# Fitting a minibinder to a fructose-specific IIA component

An arginine stands out on one of the helices of this site, a long, charged side chain with an alanine, a serine and isoleucines for neighbors. It belongs to the fructose-specific IIA component of a Lachnospiraceae phosphotransferase system (PTS), a type of protein that relays phosphate during bacterial sugar uptake.

The target sequence, which may be one domain of the full protein: MELMNEGLVVLDLEAGSKEEVVEKIAGVMDKQGRLEDKEGYVADVLKREEGAPTSIGFLIATPHAKSVHVKEPSLAFARLLEPVQWADEKVQIVFQIAVPDPGQGEKHLEILAKISRKIIHDDFREGLQRATDEKEVLELVL

The starting design, a 78-residue minibinder: NEEEDAEEVILALILFRQIANAVIFDSPDDPERALEIVEREMERLARRVKNGERLLEIARFFWEEFAEEVEERERERQ

Backbone model:
Amino acid sequence: MELMNEGLVVLDLEAGSKEEVVEKIAGVMDKQGRLEDKEGYVADVLKREEGAPTSIGFLIATPHAKSVHVKEPSLAFARLLEPVQWADEKVQIVFQIAVPDPGQGEKHLEILAKISRKIIHDDFREGLQRATDEKEVLELVL
Amino acid sequence: NEEEDAEEVILALILFRQIANAVIFDSPDDPERALEIVEREMERLARRVKNGERLLEIARFFWEEFAEEVEERERERQ
């Protein structure tokens, strides 16, 4: 199963909090057949956020979990309609990662590193903000 | 220009820290392999920025403490 497809891209997502963002993106992942238990995965992501928030500045966050509630390694993208408060920062671009636990090795680190190598570049970040459809996002990310 | 180059190094350090935090807080299946991935990805990030050698220089100052923390957390999980 592919890491990311058009169904895992959400443009102009309405949400008022970090928790709602994670829940809504998990709903998109679940619709795409990626989760065994959506609520369990959401709980795992929010627990990981308690350790260290995944906001990195530049309006970007990378919520994620290795979870027994995940069927397939998945990367979802959301651009929020309005920025939301995420710990001490505002976030509008969200890369949410789901990896099955156990048995995938360190797949989540590989996914996070791949995205990081793209996030470093201004034109990538600007492209995500300007994107007008899901295919455009896939071409930037993949 | 020098401002854009400095911003890239700072962002790369933040991104490195986020990858390192994933190892610390996401309980690796194989801690030694996780450390190898982080080291490799820092080198890959460094190749993507103009002052990547400065990035690696800073990362080397923190690596030993980070690796020790990963090993300690794995002992506590056992």
């Amino acid at each position: 199963m592919e890491l990311m497809n058009e169904g895992l891209v959400v443009l102009d997502l309405e949400a008022g909090s970090k928790e709602e963002v994670v829940e809504k993106i998990a709903g998109v992942m679940d619709k795409q057949g990626r989760l065994e238990d959506k609520e369990g995965y959401v709980a795992d992501v929010l627990k990981r956020e308690e350790g260290a928030p995944t906001s990195i500045g530049f309006l970007i966050a990378t919520p994620h979990a290795k979870s027994v509630h995940v069927k397939e390694p998945s990367l979802a993208f959301a651009r929020l309609l309005e920025p939301v408060q995420w710990a001490d920062e505002k976030v509008q671009i969200v890369f949410q990662i789901a990896v099955p636990d156990p048995g995938q090795g360190e797949k989540h680190l590989e996914i996070l590193a791949k995205i990081s190598r793209k996030i470093i570049h201004d034109d990538f970040r600007e492209g995500l903000q300007r994107a007008t459809d899901e295919k455009e996002v896939l071409e930037l990310v993949l | 220009n020098e401002e854009e180059d400095a911003e890239e190094v700072i962002l790369a350090l933040i991104l490195f820290r986020q990858i390192a935090n994933a190892v610390i807080f996401d309980s690796p299946d194989d801690p030694e392999r996780a450390l190898e991935i982080v080291e490799r990805e820092m080198e890959r990030l460094a190749r993507r920025v103009k002052n990547g050698e400065r990035l690696l220089e800073i990362a080397r100052f923190f690596w030993e403490e980070f690796a020790e923390e990963v090993e300690e957390r794995e002992r506590e999980r056992q």

Nothing here was measured: the structures were computed, and each change in binding reflects how a structure prediction model rated that variant's interface.

The binder met the target with its first two helices and the loop between them. A script chose the swaps, making each new design from the running best.

## The two helices and their edges

The first design carried F25Y, in the binder's first helix, where Phe25 rested against the target's Arg48, Gly51 and Ala52. Predicted binding was essentially unchanged, and the starting design remained the running best. Tyrosine kept the same partners, suggesting that the ring did the work and the added hydroxyl found little to do.

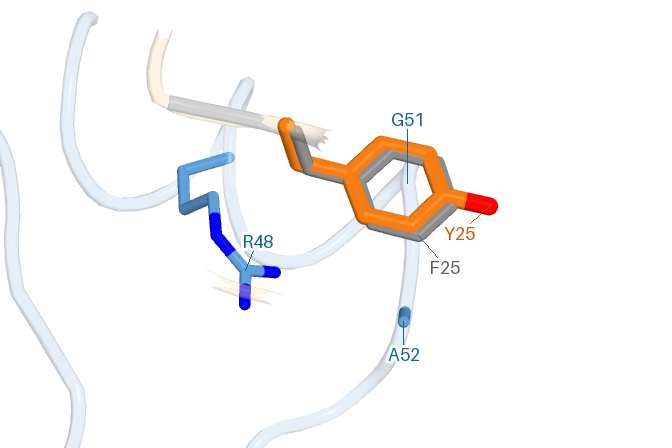
The F25Y swap beside the target's Arg48, Gly51 and Ala52, with the old side chain in gray, the new one in orange and target residues in blue. Here and below, any dashes link polar atoms that lie close in one sampled model; some don't hold up in repeat predictions, and the text doesn't count them.

Next came R48E, in the second helix. The binder's own Arg48 lay against the target's Arg117, the arginine on that helix, putting two positive charges together. Predicted affinity rose, and this design became the running best. Glu48 still leaned on Arg117 and also hydrogen-bonded to the target's His121, while the binder's Glu8 reached Ile120. Relief of the repulsion and the new hydrogen bond probably both contributed.

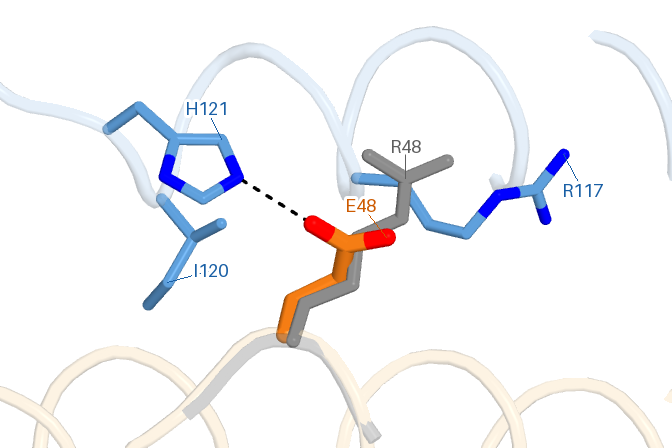
R48E with the target's Arg117, Ile120 and His121.

The swap I19L reshaped a first-helix side chain that touched the target's Ala113. It was predicted to be helpful and was carried forward. Leu19 reached Leu112 as well as Ala113, and the binder's Asn21 settled against Ala52. Leucine branches farther from the backbone than isoleucine, which may have suited both the binder's helix and this nonpolar surface.

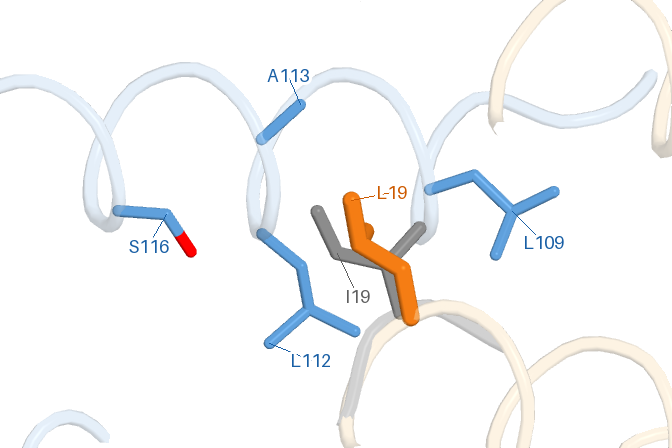
I19L with the target's Leu109, Leu112, Ala113 and Ser116.

One design combined Q18I and V49M. In the running best, Gln18 of the first helix touched the target's Ile56 and hydrogen-bonded to Thr62, while Val49, in the loop after the second helix, touched Ile120. Computed binding went down, and both swaps were dropped. Ile18 met Thr54, Ile56 and Leu112 but could offer no side-chain hydrogen bond. Met49 stayed on Ile120, though the binder's Leu15 lost that partner and Glu48 lost its packing against His121. Either swap could have been responsible.

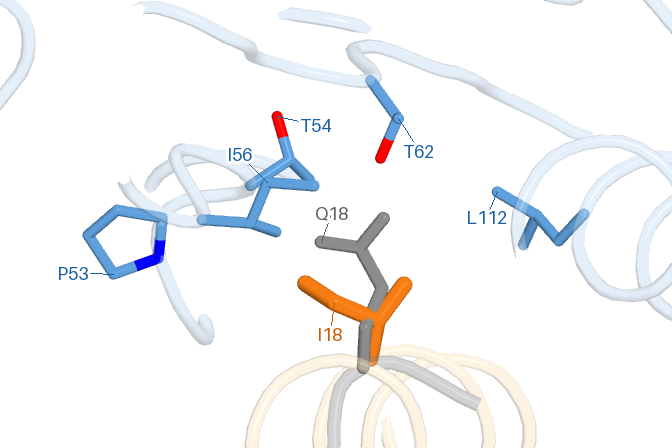
Q18I with the target's Pro53, Thr54, Ile56, Thr62 and Leu112.

F25Y was then tried on the updated binder, whose Phe25 still lay against the target's Arg48, Gly51 and Ala52. The swap was predicted to be harmless but no help, so phenylalanine stayed. Once again, the tyrosine ring simply took over the existing contacts.

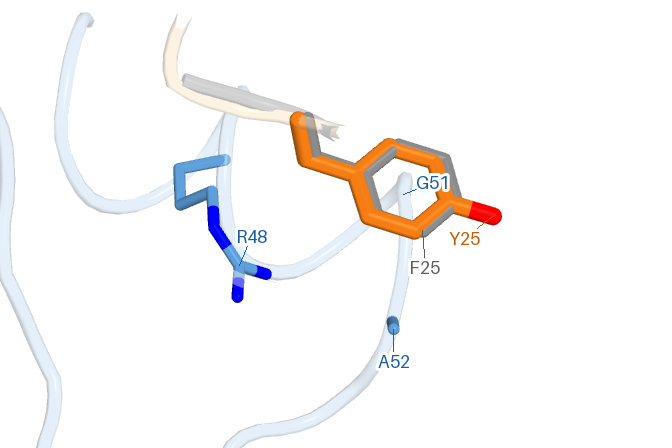
F25Y with the target's Arg48, Gly51 and Ala52.

## The patch around the target's Ile120

L15Q put a polar side chain into the first helix, where Leu15 nestled against the target's Ser116, Ile119 and Ile120. Predicted binding was reduced, and the leucine was kept. Gln15 hydrogen-bonded to Ser116 but left both isoleucines, and the binder's Glu8 and Val49 also slipped off Ile120. A hydrogen bond was apparently poor compensation for uncovering a hydrophobic patch.

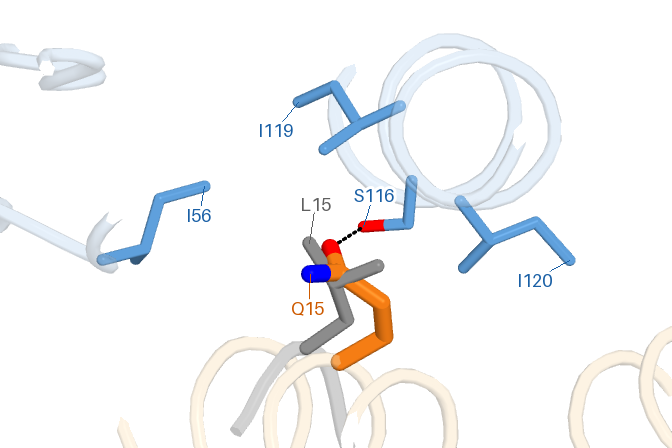
L15Q with the target's Ile56, Ser116, Ile119 and Ile120.

In the second helix, L45F replaced a leucine whose only steady partner by then was the target's Arg117. Computed binding went up, giving a new running best. Phe45 spread across Ala113, Ser116, Arg117 and Ile120, probably filling space that leucine had left open. The surroundings adjusted too: the binder's Ala12 replaced Glu8 and Val49 at Ile120, Leu15 reached Ile56, and Gln18 traded its hydrogen bond with Thr62 for one with the backbone of Pro53.

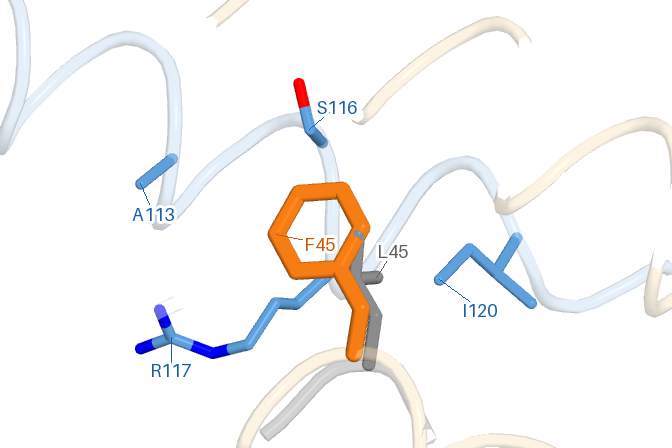
L45F with the target's Ala113, Ser116, Arg117 and Ile120.

F45V then put a small, branched residue in place of that ring and its contacts from Ala113 to Ile120. Predicted affinity fell sharply, so Phe45 stayed. Val45 touched only Arg117, and the binder's Ala12 and Leu19 lost Ile120 and Leu109, respectively. A new salt bridge from Glu48 to Arg117 did not make up the difference. With phenylalanine ahead of both leucine and valine, this position seemed to reward size and reach.

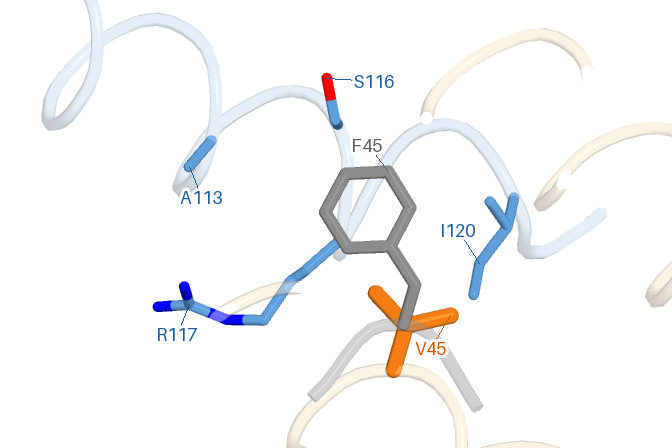
F45V with the target's Ala113, Ser116, Arg117 and Ile120.

The next design, E48N, changed the binder glutamate that now lay along the target's Arg117, Ile120 and His121 and hydrogen-bonded to the histidine. It was predicted to be harmful and was set aside. Asn48 preserved the hydrogen bond but lost the packing. Glutamate's advantage therefore probably involved more than that bond: it was longer than asparagine and, unlike either asparagine or arginine, opposite in charge to Arg117.

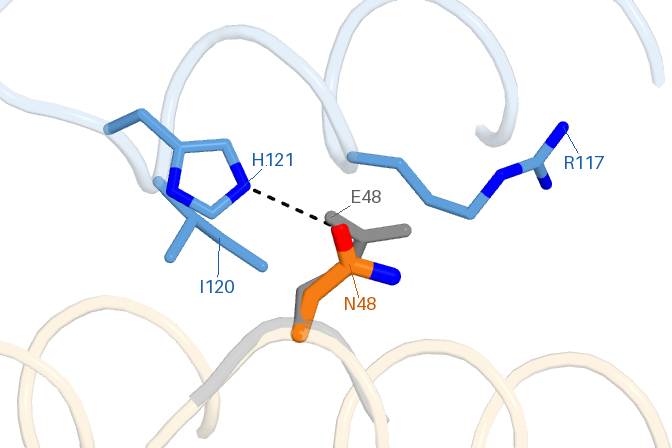
E48N with the target's Arg117, Ile120 and His121.

With L11K, a charge entered the first helix where Leu11 touched the target's Phe58 and Ile120. Computed binding dropped a long way, and Leu11 was retained. Lys11 kept both contacts and made a salt bridge to Asp122, but it also sat close to the positive Arg125. Meanwhile, the binder's Ile14 and Leu15 came off Ile56, and Ala12 came off Ile120. The likely cost was a charge among nonpolar residues, together with looser packing along the helix.

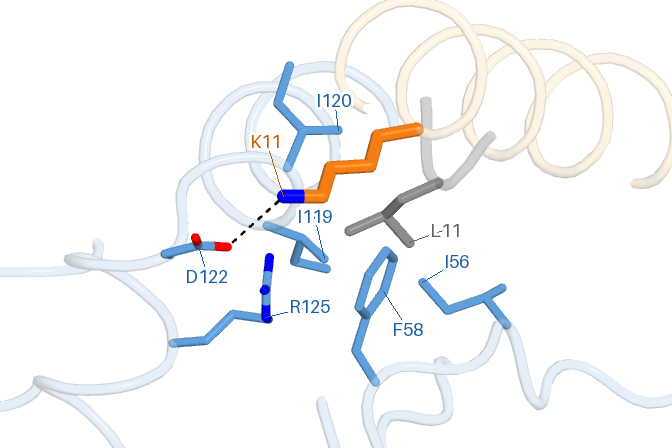
L11K with the target's Ile56, Phe58, Ile119, Ile120, Asp122 and Arg125.

## The connecting loop and its neighbors

D26E and I37V arrived together. Asp26, near the end of the first helix, formed a salt bridge with the target's Arg48, hydrogen-bonded to His64 and touched His108. Ile37, in the second helix, rested on Glu106. Predicted binding was greatly reduced, and neither swap was kept.

Glu26 held on to the target's Arg48 and His64 and reached the backbone of Lys66, but it left His108. Val37 only grazed Leu109 and Glu110, and the binder's Gln18 lost its hydrogen bonds to the backbones of Pro53 and Ser55. Both swaps preserved chemistry while altering length, which points to a problem of fit without showing which swap caused it.

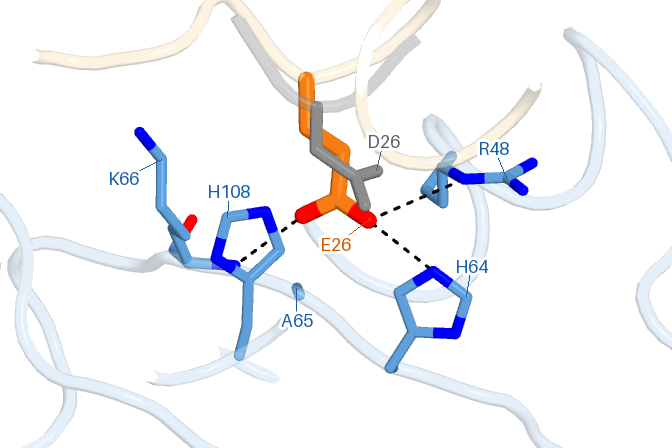
D26E with the target's Arg48, His64, Ala65, Lys66 and His108.

Another pair was D30N and W63F. Asp30, in the connecting loop, hydrogen-bonded through its backbone to the target's Glu106, while Trp63, in the third helix, had no lasting contact with the target. Predicted binding improved, and both swaps joined the running best.

Asn30 kept the backbone bond, and Phe63 likewise stayed clear of the target. The binder's Asp29 gained a hydrogen bond to the backbone of Gly103, and Arg33 came to rest on Glu106. Removing a negative charge near Glu106 is a plausible explanation, but neither swap was tested alone, and Phe63 could have acted through the binder's fold.

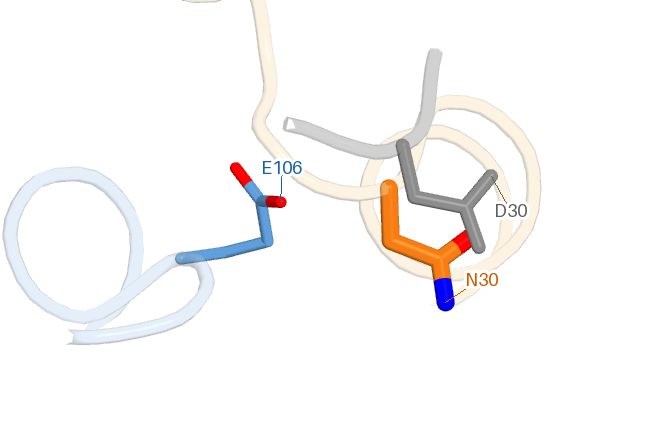
D30N with the target's Glu106.

P28K replaced a loop proline that only brushed the target's Lys66 and Glu106. Predicted affinity fell steeply, leaving the running best as it was. Lys28 found no steady partner. The neighboring Ser27 lost its backbone hydrogen bond to Lys66 and bonded to Glu106 and His108 instead, while the binder's Ala12 left Ile120. Proline restricts the backbone, so its role may have been to shape the loop.

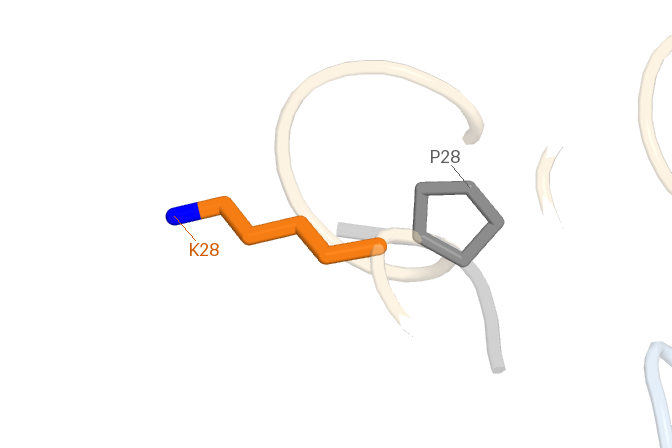
P28K, with the old binder laid onto the new pose and no target residue near enough to be drawn.

P28L tested a nonpolar residue at the same spot, again replacing the proline's glancing contacts with Lys66 and Glu106. This too was predicted to be very harmful, and Pro28 stayed. Leu28 did lie against Glu106, but the binder's Ala12, Gln18 and Leu19 lost contacts with Ile120, Pro53 and Leu109, respectively. That such different replacements fared alike supports a structural role for the proline.

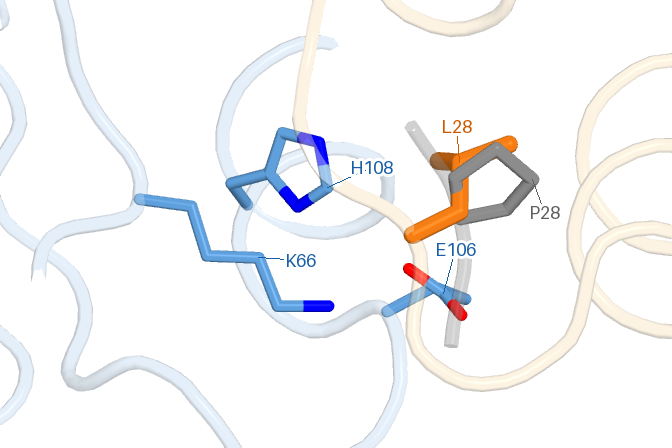
P28L with the target's Lys66, Glu106 and His108.

## Beside the target's arginines

F25Y came up again, with the binder's Phe25 still against the target's Arg48, Gly51 and Ala52. This time computed binding went down, and the swap was discarded. Tyr25 had the same partners as before, although the binder's Asp29 lost its bond to the Gly103 backbone. The ring's own contacts did not explain why a previously neutral swap now carried a cost.

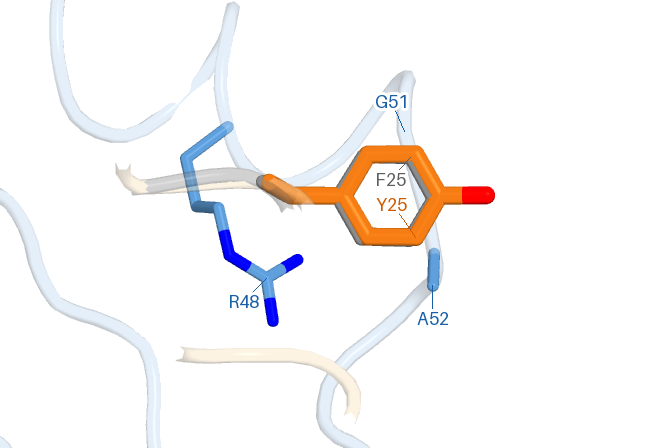
F25Y in the updated binder, with the target's Arg48, Gly51 and Ala52.

R44E reversed a charge in the second helix, where Arg44 lay against the target's similarly charged Arg117. Predicted affinity fell by a wide margin, so Arg44 remained. Glu44 touched Arg117 without forming a salt bridge. The binder's Arg40 lost its salt bridge to Glu110, and Glu41 also moved away from that residue. Placing another acid between Glu41 and Glu48 may have disturbed the helix, though the contacts only partly explain so large a drop.

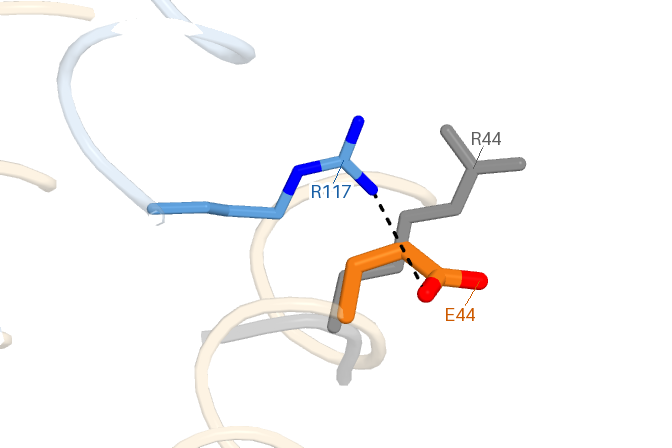
R44E with the target's Arg117.

## What this target wants

The best design overall carried I19L, D30N, L45F, R48E and W63F. Its predicted binding was far better than the starting design's, and its interface was modelled with confidence.

Its sequence: NEEEDAEEVILALILFRQLANAVIFDSPDNPERALEIVEREMERFAREVKNGERLLEIARFFFEEFAEEVEERERERQ

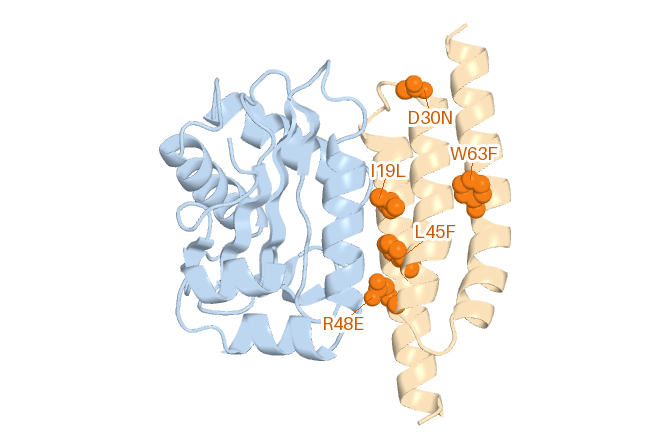
The final complex, with the target in pale blue, the binder in pale orange and the side chains that differ from the start as orange spheres.

The predictions favored a nonpolar center. That meant leucines at binder positions 11 and 15 to cover the target's Ile56, Phe58, Ile119 and Ile120, leucine at 19 against Leu109, Leu112 and Ala113, and a large ring at 45 beside Ser116, Arg117 and Ile120. Lysine at 11, glutamine at 15 and valine at 45 all lowered predicted affinity, even when new polar bonds appeared.

Around that center, they favored glutamate at binder position 48, facing Arg117 and His121, but arginine at 44, so charge matching was no general rule. Phenylalanine was the safer ring at 25, and proline was strongly preferred at 28. On the weaker evidence of paired swaps, they also favored Asn30 with Phe63, and leaving Gln18, Asp26, Ile37 and Val49 alone. Above all, the predictions argued against gaining one contact at the expense of the surrounding packing or the shape of the loop.